# Fitting an antibody Fv to holo-[acyl-carrier-protein] synthase, one mutation at a time

## The surface being covered

The surface this binder covers is a strand-rich face of holo-[acyl-carrier-protein] synthase, edged by helices and studded with charged side chains. The enzyme attaches the phosphopantetheine arm that acyl carrier proteins need to work. The binder is an antibody Fv, with a heavy chain (H:) and a light chain (L:). Every effect on binding described here is computed, not measured.

Target sequence: MRREAFLESAIDCKSIAYNTAVLETGVDIVEIQRVAELAQRYGERFGQRVFGPEEWQTFRGRPHSLAARFAAKEAVIKALGSPNMALHEIRVVRVPGARPEVELVGRAHQRAEELGVRRVALSISHSHEYAVAVAVLERGPGVDRS

Starting binder, heavy then light chain: VH: QVQLQQSDAELVKPGASVKISCKASGYDVDLFPMHWAKQKPEQGLEWIGYISFESGRIKYNEKFKGKATLTADKSSSTAYMQLNSLTSEDSAVYFCKRGLEGHWGQGTTLTVSS VL: DIQMTQSPASLSVSVGETVTITCRASENILDYLAWYQQKQGKSPQLLVYAASSLKDGVPSRFSGSGSGTQYSLKINSLQSEDFGSYYCQHVYRSPYTFGGGTRLEIK

Predicted complex (target, then binder):
């Protein structure tokens, strides 16, 4: 369980803080060909609206990479638990040798603050035909989802 | 509640370096990078760059490459900005801020006397 | 770099009036625009994000609007606590530039 990995390491007081931490998850799978067809058909409009200018400039013409990032954005949106945000508000950032990170803007940023999100863990994989992404968010104490 | 506490005002001589700190409390700093901005009274606000606490990933505004060096200490939730080779043009208030649209620190006034 | 042209640079107005501040981006920024208020001697505070979404706790007399390259912040029925400086900032792509600011002063 992903929650245990985040909570087990250093607690010397088994307090209410453990009882208030929450994990939120999202998963998405997408056909690589579908993303490639959208990118070809709509070009810059699709690229900027889904990926924003930096990701689009870097990954246009790389359908596996585009599909992976598409799935990652969808997984994060599902984990944030609100449909009221755009894909380009979730920005996937990768440093060589490190796991992917997200940067959030707009409604995605505000939702993450509202939930008290402390960390986002993101994992991405693909085959010849599909890309899949899993997002796990850790929420801090003192935030209710009621 | 989000709190960002910056280090005290600095008065320094031209050619020196200064290191401004920004300590975050009240929530986890790993998710949102620490951004930095410069404000001069007559020239408004300029974005300097950011650093990720999680990975140490940094992005600079090209204007500030070589002038500013960003570092962070995840264990103390503190970000730092070092400003090098100071001139009177570096006299300003410097802010840290949580993410692009988050809370701002109280500001650190830097005065470079000539 | 995306240039943000903010106008007017200053306004002198009375309590109770309605003001509009504008911000023009040199290219489409897809509603990636924030508005900040900065009172004298204080740090900026977020008022509006995503061009038109009001930050929690901000009075409803503030509103943001616009799309593409043209954005506005409107303040209805100005109150004495609304005087200060206002800035737009795009959060579309780095560098994340600010508008030049608008100083709102009591007439």
């Amino acid at each position: 369980m992903r929650r245990e990995a985040f909570l087990e390491s250093a607690i010397d007081c088994k307090s209410i803080a453990y009882n208030t931490a929450v994990l939120e998850t999202g998963v998405d799978i997408v056909e690589i060909q579908r993303v490639a067809e959208l990118a070809q058909r709509y070009g810059e409009r699709f690229g900027q609206r889904v990926f924003g200018p930096e990701e689009w400039q870097t990954f246009r013409g790389r359908p596996h990479s585009l599909a992976a990032r598409f799935a990652a954005k969808e997984a994060v949106i599902k984990a944030l638990g609100s449909p009221n945000m755009a894909l380009h508000e979730i920005r996937v950032v990768r440093v060589p040798g490190a796991r992917p990170e997200v940067e959030l803007v707009g409604r995605a940023h505000q939702r993450a603050e509202e939930l008290g999100v402390r960390r986002v863990a993101l994992s991405i994989s693909h085959s010849h035909e599909y890309a899949v992404a899993v997002a796990v968010l850790e929420r801090g104490p003192g935030v209710d989802r009621s | 509640q989000v709190q960002l506490q910056q280090s005290d005002a600095e008065l320094v001589k031209p050619g020196a370096s200064v290191k401004i700190s920004c300590k975050a409390s009240g929530y986890d700093v790993d998710l949102f990078p620490m951004h930095w901005a410069k404000q001069k009274p007559e020239q408004g606000l300029e974005w300097i760059g950011y650093i990720s606490f999680e990975s140490g990933r940094i992005k600079y505004n090209e204007k500030f490459k070589g002038k500013a060096t960003l570092t962070a200490d995840k264990s103390s939730s503190t970000a730092y900005m070092q400003l090098n080779s100071l001139t009177s043009e570096d006299s300003a208030v410097y802010f840290c801020k949580r993410g692009l649209e988050g809370h701002w620190g109280q500001g650190t006034t830097l005065t470079v006397s000539s | 770099d995306i240039q943000m042209t903010q106008s007017p640079a200053s306004l002198s107005v009375s309590v109770g009036e309605t003001v509009t501040i504008t911000c023009r981006a040199s290219e489409n920024i897809l509603d990636y625009l924030a508005w900040y208020q900065q009172k004298q001697g204080k740090s900026p505070q977020l008022l509006v994000y995503a061009a038109s979404s009001l930050k929690d706790g901000v009075p409803s007399r503030f509103s943001g609007s616009g799309s593409g390259t043209q954005y506005s912040l409107k303040i209805n029925s100005l109150q004495s606590e609304d005087f200060g400086s206002y800035y737009c900032q795009h959060v579309y792509r780095s560098p994340y530039t600010f508008g030049g600011g608008t100083r709102l002063e009591i007439k």

Numbering runs sequentially along each chain. Residues with an H: or L: prefix belong to the binder; those without belong to the target.

The heavy chain sits over the strands. H:Asp30 pairs with Arg119, H:Leu31 rests on Val117 and Val120, and H:Arg57 forms salt bridges with Glu101 and Glu103. H:Arg98 reaches Glu113 on a helix. The light chain covers the neighbouring edge: L:Tyr32 meets His88 and Val105, L:Tyr49 lies on Gly106, Arg107 and Gln110, and L:Tyr92 contacts Gln48 and Pro53.

Each trial changes the working design, which is replaced only when a mutation is predicted to improve on it.

## Trial 1: H:Glu54Thr

H:Glu54, in CDR-H2, makes only glancing contact with Glu101 and Arg119. The mutation puts a small, neutral, polar side chain there.

If H:Glu54Thr is tested, it should come out level with the working design, which stays as it is. The threonine now rests against Glu101. Losing a negative charge may ease repulsion from Glu101 while giving up attraction to Arg119, leaving little net change.

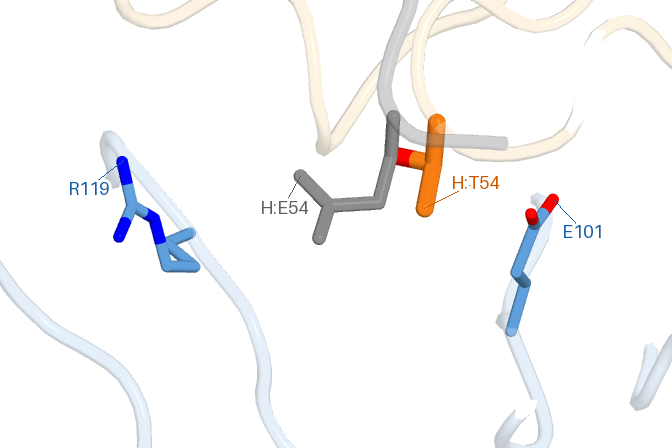
H:Glu54Thr beside target residues Glu101 and Arg119, with the old side chain gray, the new one orange and the target blue. Dashes in these pictures mark polar contacts in a single prediction; some don't hold up in repeat predictions, and the text doesn't count them.

## Trial 2: L:Tyr49Gln

L:Tyr49 is a framework residue at the edge of the light-chain loops. Its ring lies against Gly106, Arg107 and Gln110. Glutamine is polar and has no ring.

Against the target, L:Tyr49Gln is predicted to make for a much worse binder, so the tyrosine stays. Glutamine gains hydrogen bonds to the backbone of Gly106 and to His109 and Gln110, but no longer packs on Arg107. Elsewhere, L:Lys55 loses its hydrogen bond to Gln110 and H:Arg57 its salt bridge with Glu103. The likely lesson is that new polar contacts do not make up for the lost aromatic surface.

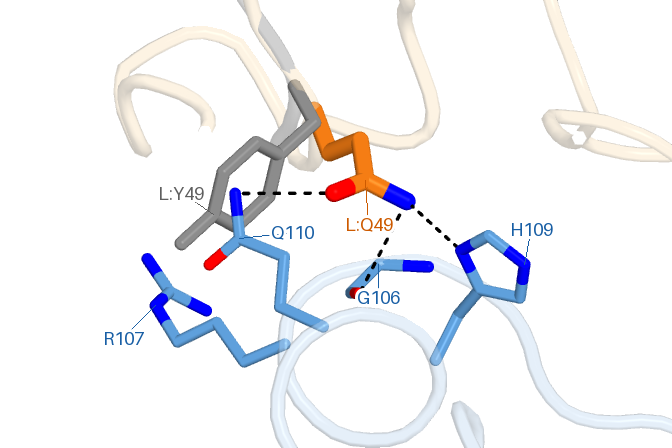
L:Tyr49Gln with target residues Gly106, Arg107, His109 and Gln110.

## Trial 3: L:Leu30Phe

L:Leu30, in CDR-L1, packs on Gln48 at the helical edge of the site. Phenylalanine is larger and aromatic.

The modelled verdict on L:Leu30Phe is an equivalent binder, and the leucine is kept. The new ring still packs on Gln48, and L:Tyr92 now joins it there. In exchange, L:Tyr92 loses its backbone hydrogen bond to Arg91, and both H:Tyr50 and H:Arg57 lose polar contacts with Glu103. The extra bulk probably finds little new surface to cover.

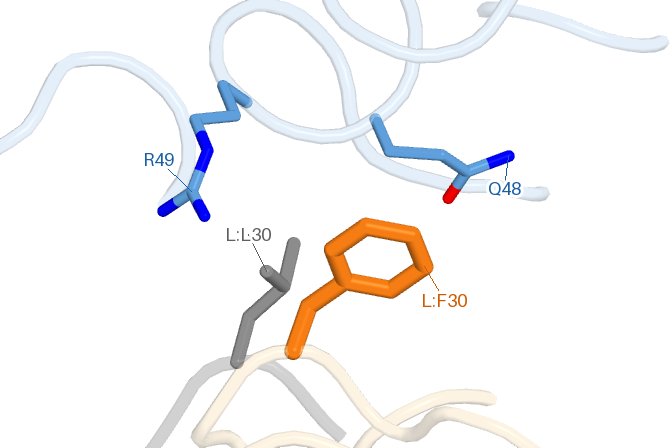
L:Leu30Phe with target residues Gln48 and Arg49.

## Trial 4: L:Arg93Ser

L:Arg93, in CDR-L3, lies against Pro53 and Glu54. Serine is much shorter and carries no charge.

This one is probably a neutral change, by prediction, and the working design keeps its arginine. Serine still touches Glu54 but leaves Pro53. The arginine was packing on Glu54 without a modelled salt bridge, so its charge was perhaps contributing little.

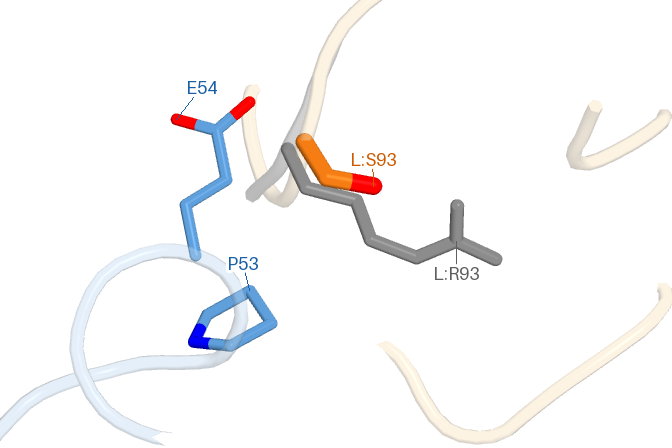
L:Arg93Ser with target residues Pro53 and Glu54.

## Trial 5: H:Asp28Ser

H:Asp28, in CDR-H1, packs on Arg118 at the basic end of the strands. Serine removes the negative charge and is slightly smaller.

The model estimates that H:Asp28Ser boosts binding, and the mutation is carried forward. Serine still packs on Arg118, and its side chain now hydrogen-bonds to that residue's backbone. This added bond is a plausible source of the gain; charge alone would have favored aspartate beside an arginine.

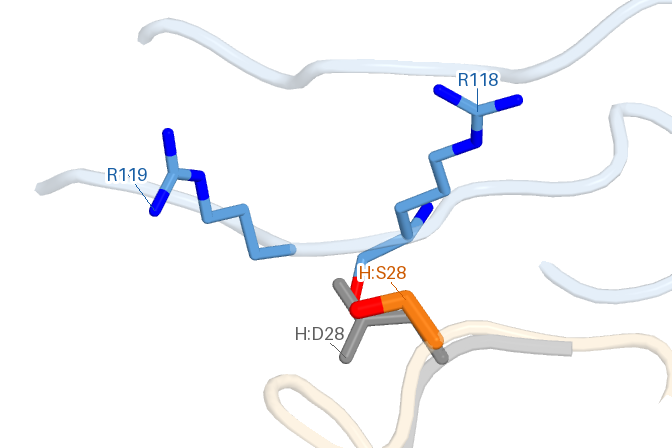
H:Asp28Ser with target residues Arg118 and Arg119.

## Trial 6: H:Leu100His

H:Leu100, in CDR-H3, packs on Glu103 and Val105 near the middle of the interface. Histidine offers a ring that is also polar.

With H:Leu100His, the association with the target is predicted to improve, and histidine joins H:Ser28 in the working design. The new side chain keeps its packing on Val105 and hydrogen-bonds to Glu103. Nearby, H:Glu101 gains a backbone hydrogen bond to Gln110. Histidine probably suits this spot because it can satisfy an acidic residue and a greasy one together, which leucine cannot.

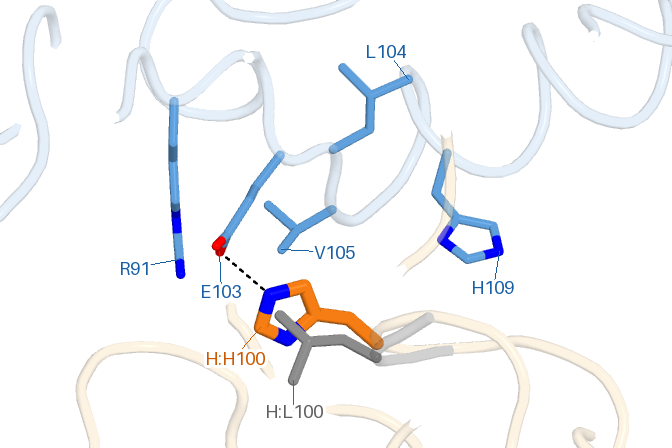
H:Leu100His with target residues Arg91, Glu103, Leu104, Val105 and His109.

## Trial 7: L:Leu30Tyr

This returns to L:Leu30, which still packs on Gln48. Tyrosine brings an aromatic ring with a hydroxyl group.

If L:Leu30Tyr is tested, it should come out level with the working design, which again keeps leucine. Tyrosine packs on Gln48 and makes no new polar contact of its own. H:Phe32 gains packing on Ala112, while H:Ser28 and H:Ser52 lose hydrogen bonds to the backbone of Arg118 and to Glu101. As with phenylalanine, a larger ring seems to add little here.

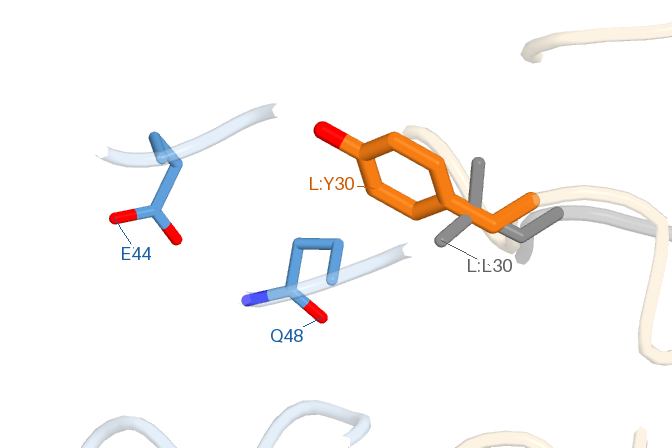
L:Leu30Tyr with target residues Glu44 and Gln48.

## Trial 8: H:Tyr50Arg

H:Tyr50, in CDR-H2, packs on Glu103 and hydrogen-bonds to it. Arginine offers a full positive charge to the same acidic residue.

Against the target, H:Tyr50Arg is predicted to make for a worse binder, and the tyrosine stays. The arginine does form a salt bridge with Glu103, but H:His100 loses its hydrogen bond to that residue. H:Arg57 already pairs with Glu103, so a second positive charge may be more crowding than help.

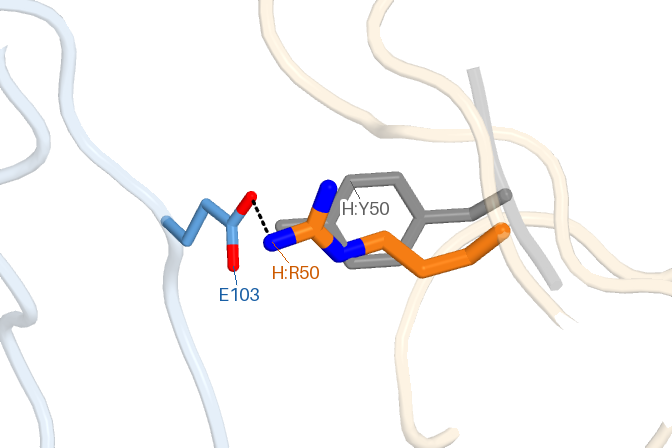
H:Tyr50Arg with target residue Glu103.

## Trial 9: H:Gly99Ser

H:Gly99, in CDR-H3, has no side chain and only grazes His109. Serine adds a small hydroxyl group.

The computed verdict on H:Gly99Ser is an equivalent binder, and glycine is kept. Serine packs on His109 and hydrogen-bonds to it. Its neighbors pay for this: H:His100 loses its hydrogen bond to Glu103, and H:Glu101 loses its backbone bond to Gln110. Gains and losses plausibly cancel.

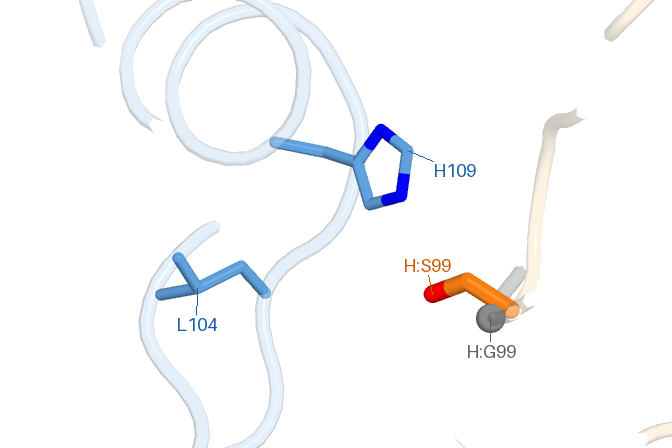
H:Gly99Ser with target residues Leu104 and His109.

## Trial 10: L:Tyr96Arg

L:Tyr96, in CDR-L3, lies close to Glu54 and Arg91 but makes only slight contact. Arginine brings a long, positively charged side chain.

This is probably a worse binder, by prediction, and the mutation is dropped. The arginine reaches Glu103 and forms a salt bridge, yet it also sits near Arg91, a like charge. H:Lys59 loses its salt bridge with Glu54, and L:Tyr92 its hydrogen bond to Gln48. Repulsion from Arg91 is a likely part of the cost.

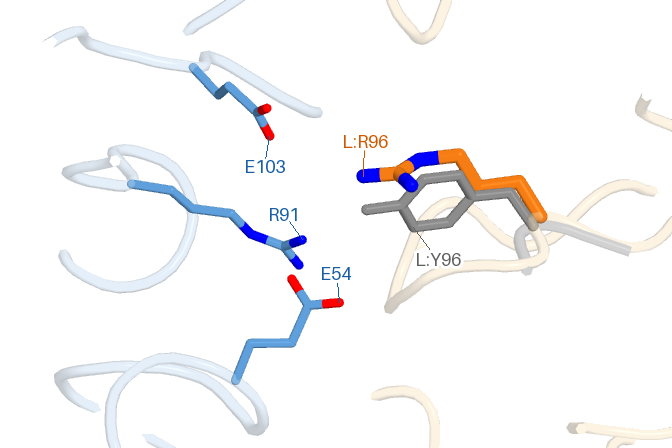
L:Tyr96Arg with target residues Glu54, Arg91 and Glu103.

## Trial 11: H:Tyr50Leu

H:Tyr50 still packs on Glu103 and hydrogen-bonds to it. Leucine can do neither polar nor aromatic work.

The model estimates that H:Tyr50Leu does not change binding, so the working design keeps tyrosine. Leucine hardly reaches Glu103, and H:Ser55 gains a backbone hydrogen bond to Glu101. The contacts do not fully explain why so little is lost; perhaps H:Arg57 and H:His100 already satisfy much of Glu103's need for polar partners.

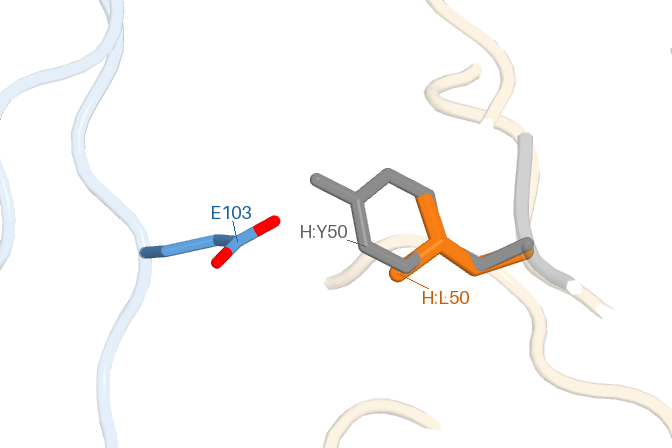
H:Tyr50Leu with target residue Glu103.

## Trial 12: H:Leu31Pro

H:Leu31, in CDR-H1, packs on Leu104, Val117 and Val120, and its backbone pairs with that of Arg118. Proline is more compact and has a constrained backbone.

With H:Leu31Pro, the association with the target is predicted to hold, and leucine remains. Proline still covers Val117 and Val120 but loses Leu104 and the backbone bond. H:Phe32 gains packing on Ala112. The nonpolar contact that survives may be enough to keep the balance.

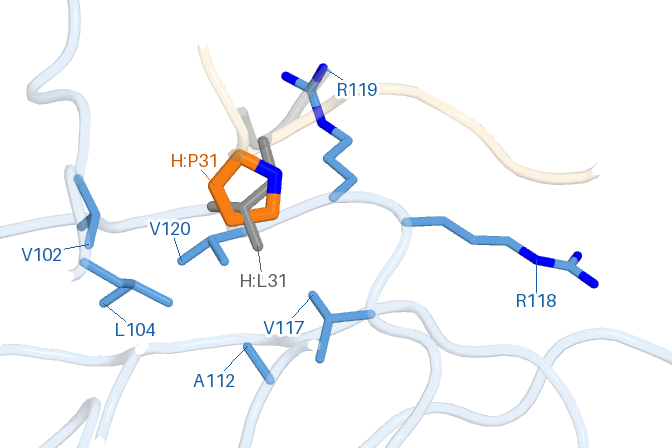
H:Leu31Pro with target residues Val102, Leu104, Ala112, Val117, Arg118, Arg119 and Val120.

## Trial 13: H:Phe32Leu

H:Phe32, in CDR-H1, packs its ring on His109 and Glu113 along a helix. Leucine is also nonpolar, but smaller and without a ring.

If H:Phe32Leu is tested, it should come out behind the working design, by this prediction, and phenylalanine stays. Leucine keeps His109 but leaves Glu113. Across the interface, L:Arg93 also loses Pro53. The smaller side chain probably covers this helical patch less well.

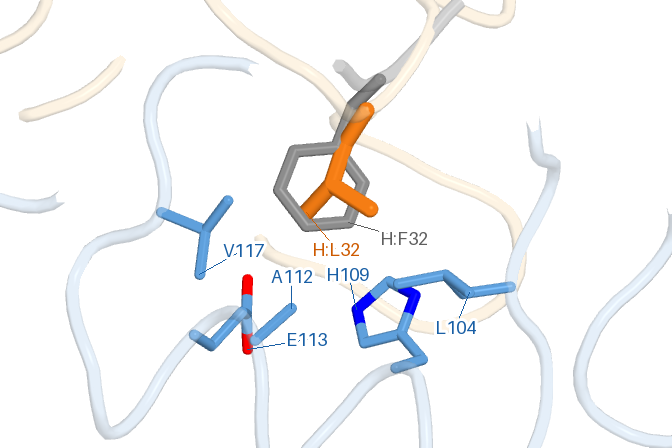
H:Phe32Leu with target residues Leu104, His109, Ala112, Glu113 and Val117.

## Trial 14: H:Ser28Glu

H:Ser28, carried forward earlier, packs on Arg118 and hydrogen-bonds to its backbone. Glutamate restores a negative charge on a longer side chain than the original aspartate.

Against the target, H:Ser28Glu is predicted to make for an unchanged binder, and serine is kept. Glutamate forms a salt bridge with Arg119 and still packs on Arg118, but gives up the backbone hydrogen bond. One polar contact seems to be traded for another of similar worth.

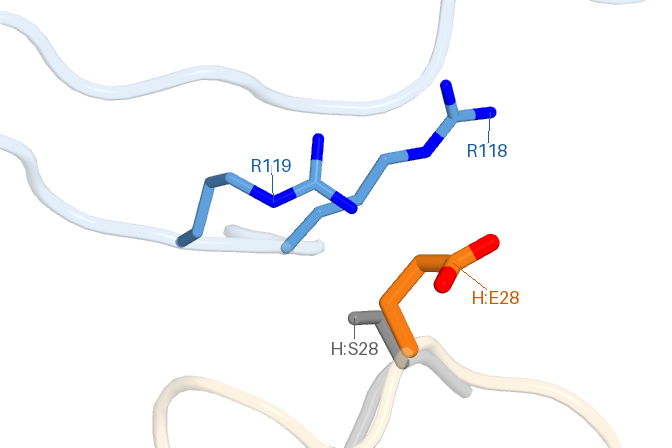
H:Ser28Glu with target residues Arg118 and Arg119.

## Trial 15: L:Tyr92Phe

L:Tyr92, in CDR-L3, packs on Pro53, hydrogen-bonds to Gln48, and bonds through its backbone to Arg91. Phenylalanine keeps the ring and removes only the hydroxyl.

The modelled verdict on L:Tyr92Phe is an equivalent binder, and tyrosine remains. Packing on Pro53 and the backbone bond both survive; the bond to Gln48 is gone. That bond probably contributes little.

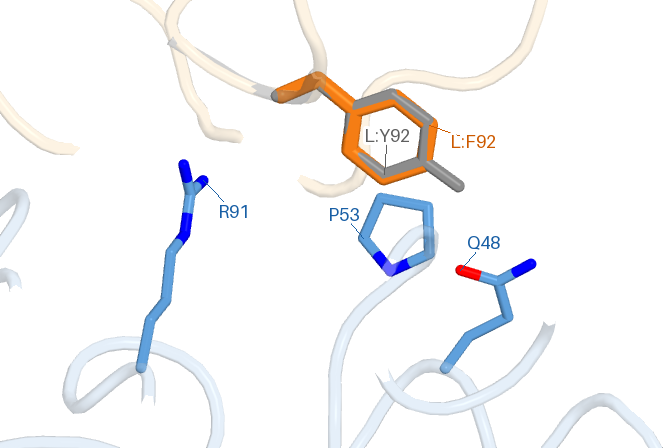
L:Tyr92Phe with target residues Gln48, Pro53 and Arg91.

## Trial 16: L:Tyr32Asp

L:Tyr32, in CDR-L1, packs on His88, Arg91 and Val105, and hydrogen-bonds to both the side chain and backbone of His88. Aspartate is far smaller and negatively charged.

This is probably a better binder, by prediction, and the mutation is carried forward. Aspartate gives up the packing but keeps a hydrogen bond to His88 and gains a salt bridge with Arg91. L:Leu30 adds a backbone hydrogen bond to His88. The opposite charge facing Arg91 likely outweighs the lost ring, despite Glu89 lying close by.

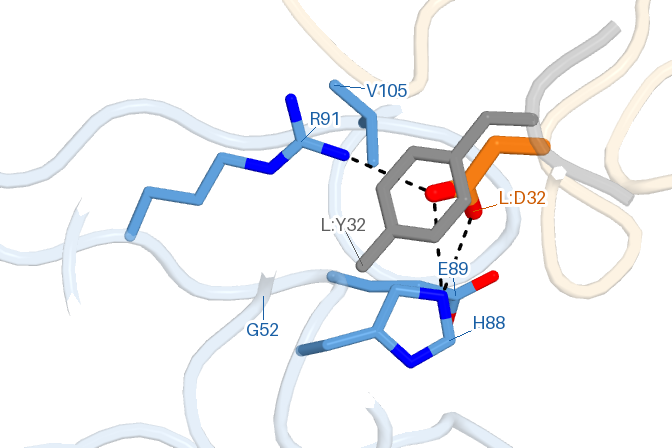
L:Tyr32Asp with target residues Gly52, His88, Glu89, Arg91 and Val105.

## The final design

The overall best design carries H:Asp28Ser, H:Leu100His and L:Tyr32Asp. It is predicted to bind far better than the starting binder.

Final binder, heavy then light chain: VH: QVQLQQSDAELVKPGASVKISCKASGYSVDLFPMHWAKQKPEQGLEWIGYISFESGRIKYNEKFKGKATLTADKSSSTAYMQLNSLTSEDSAVYFCKRGHEGHWGQGTTLTVSS VL: DIQMTQSPASLSVSVGETVTITCRASENILDDLAWYQQKQGKSPQLLVYAASSLKDGVPSRFSGSGSGTQYSLKINSLQSEDFGSYYCQHVYRSPYTFGGGTRLEIK

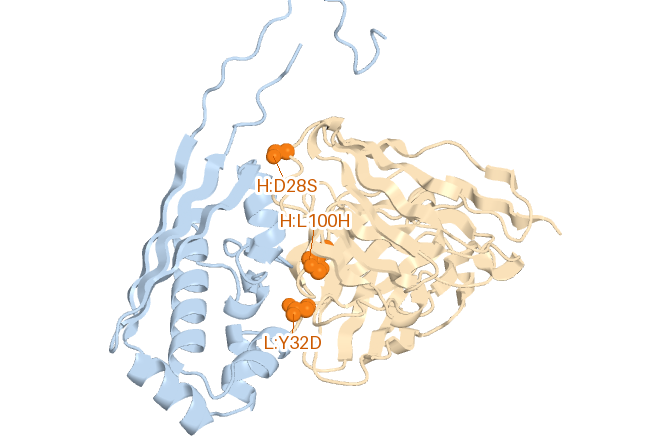
The whole final complex, with the target pale blue, the binder pale orange and the side chains that differ from the start shown as orange spheres.

## What this target wants from a binder

The predictions favor matching each local patch instead of simply adding charge. Beside Arg118, position H:28 does well with a small polar serine; glutamate is predicted to match it, while the original aspartate falls behind. At H:100, between Glu103 and Val105, histidine is favored over leucine. At L:32, facing His88 and Arg91, a compact acid is favored over tyrosine.

Two aromatic residues look worth keeping: L:Tyr49 over Gly106, Arg107 and Gln110, where glutamine costs most, and H:Phe32 against the helix at His109, where leucine falls short.

Extra arginines are best avoided at H:50 and L:96. Each forms a salt bridge with Glu103, yet each is predicted to weaken binding. H:50 does accept leucine, so its tyrosine is not essential.

The substitutions tried at H:31, H:54, H:99, L:30, L:92 and L:93 are predicted to be neutral, which leaves room for change there. H:Arg57, H:Arg98 and L:Lys55 make salt bridges with Glu101, Glu103 and Glu113 in the final model. They were never varied, so their importance is inferred from contacts alone, but keeping them is the cautious choice.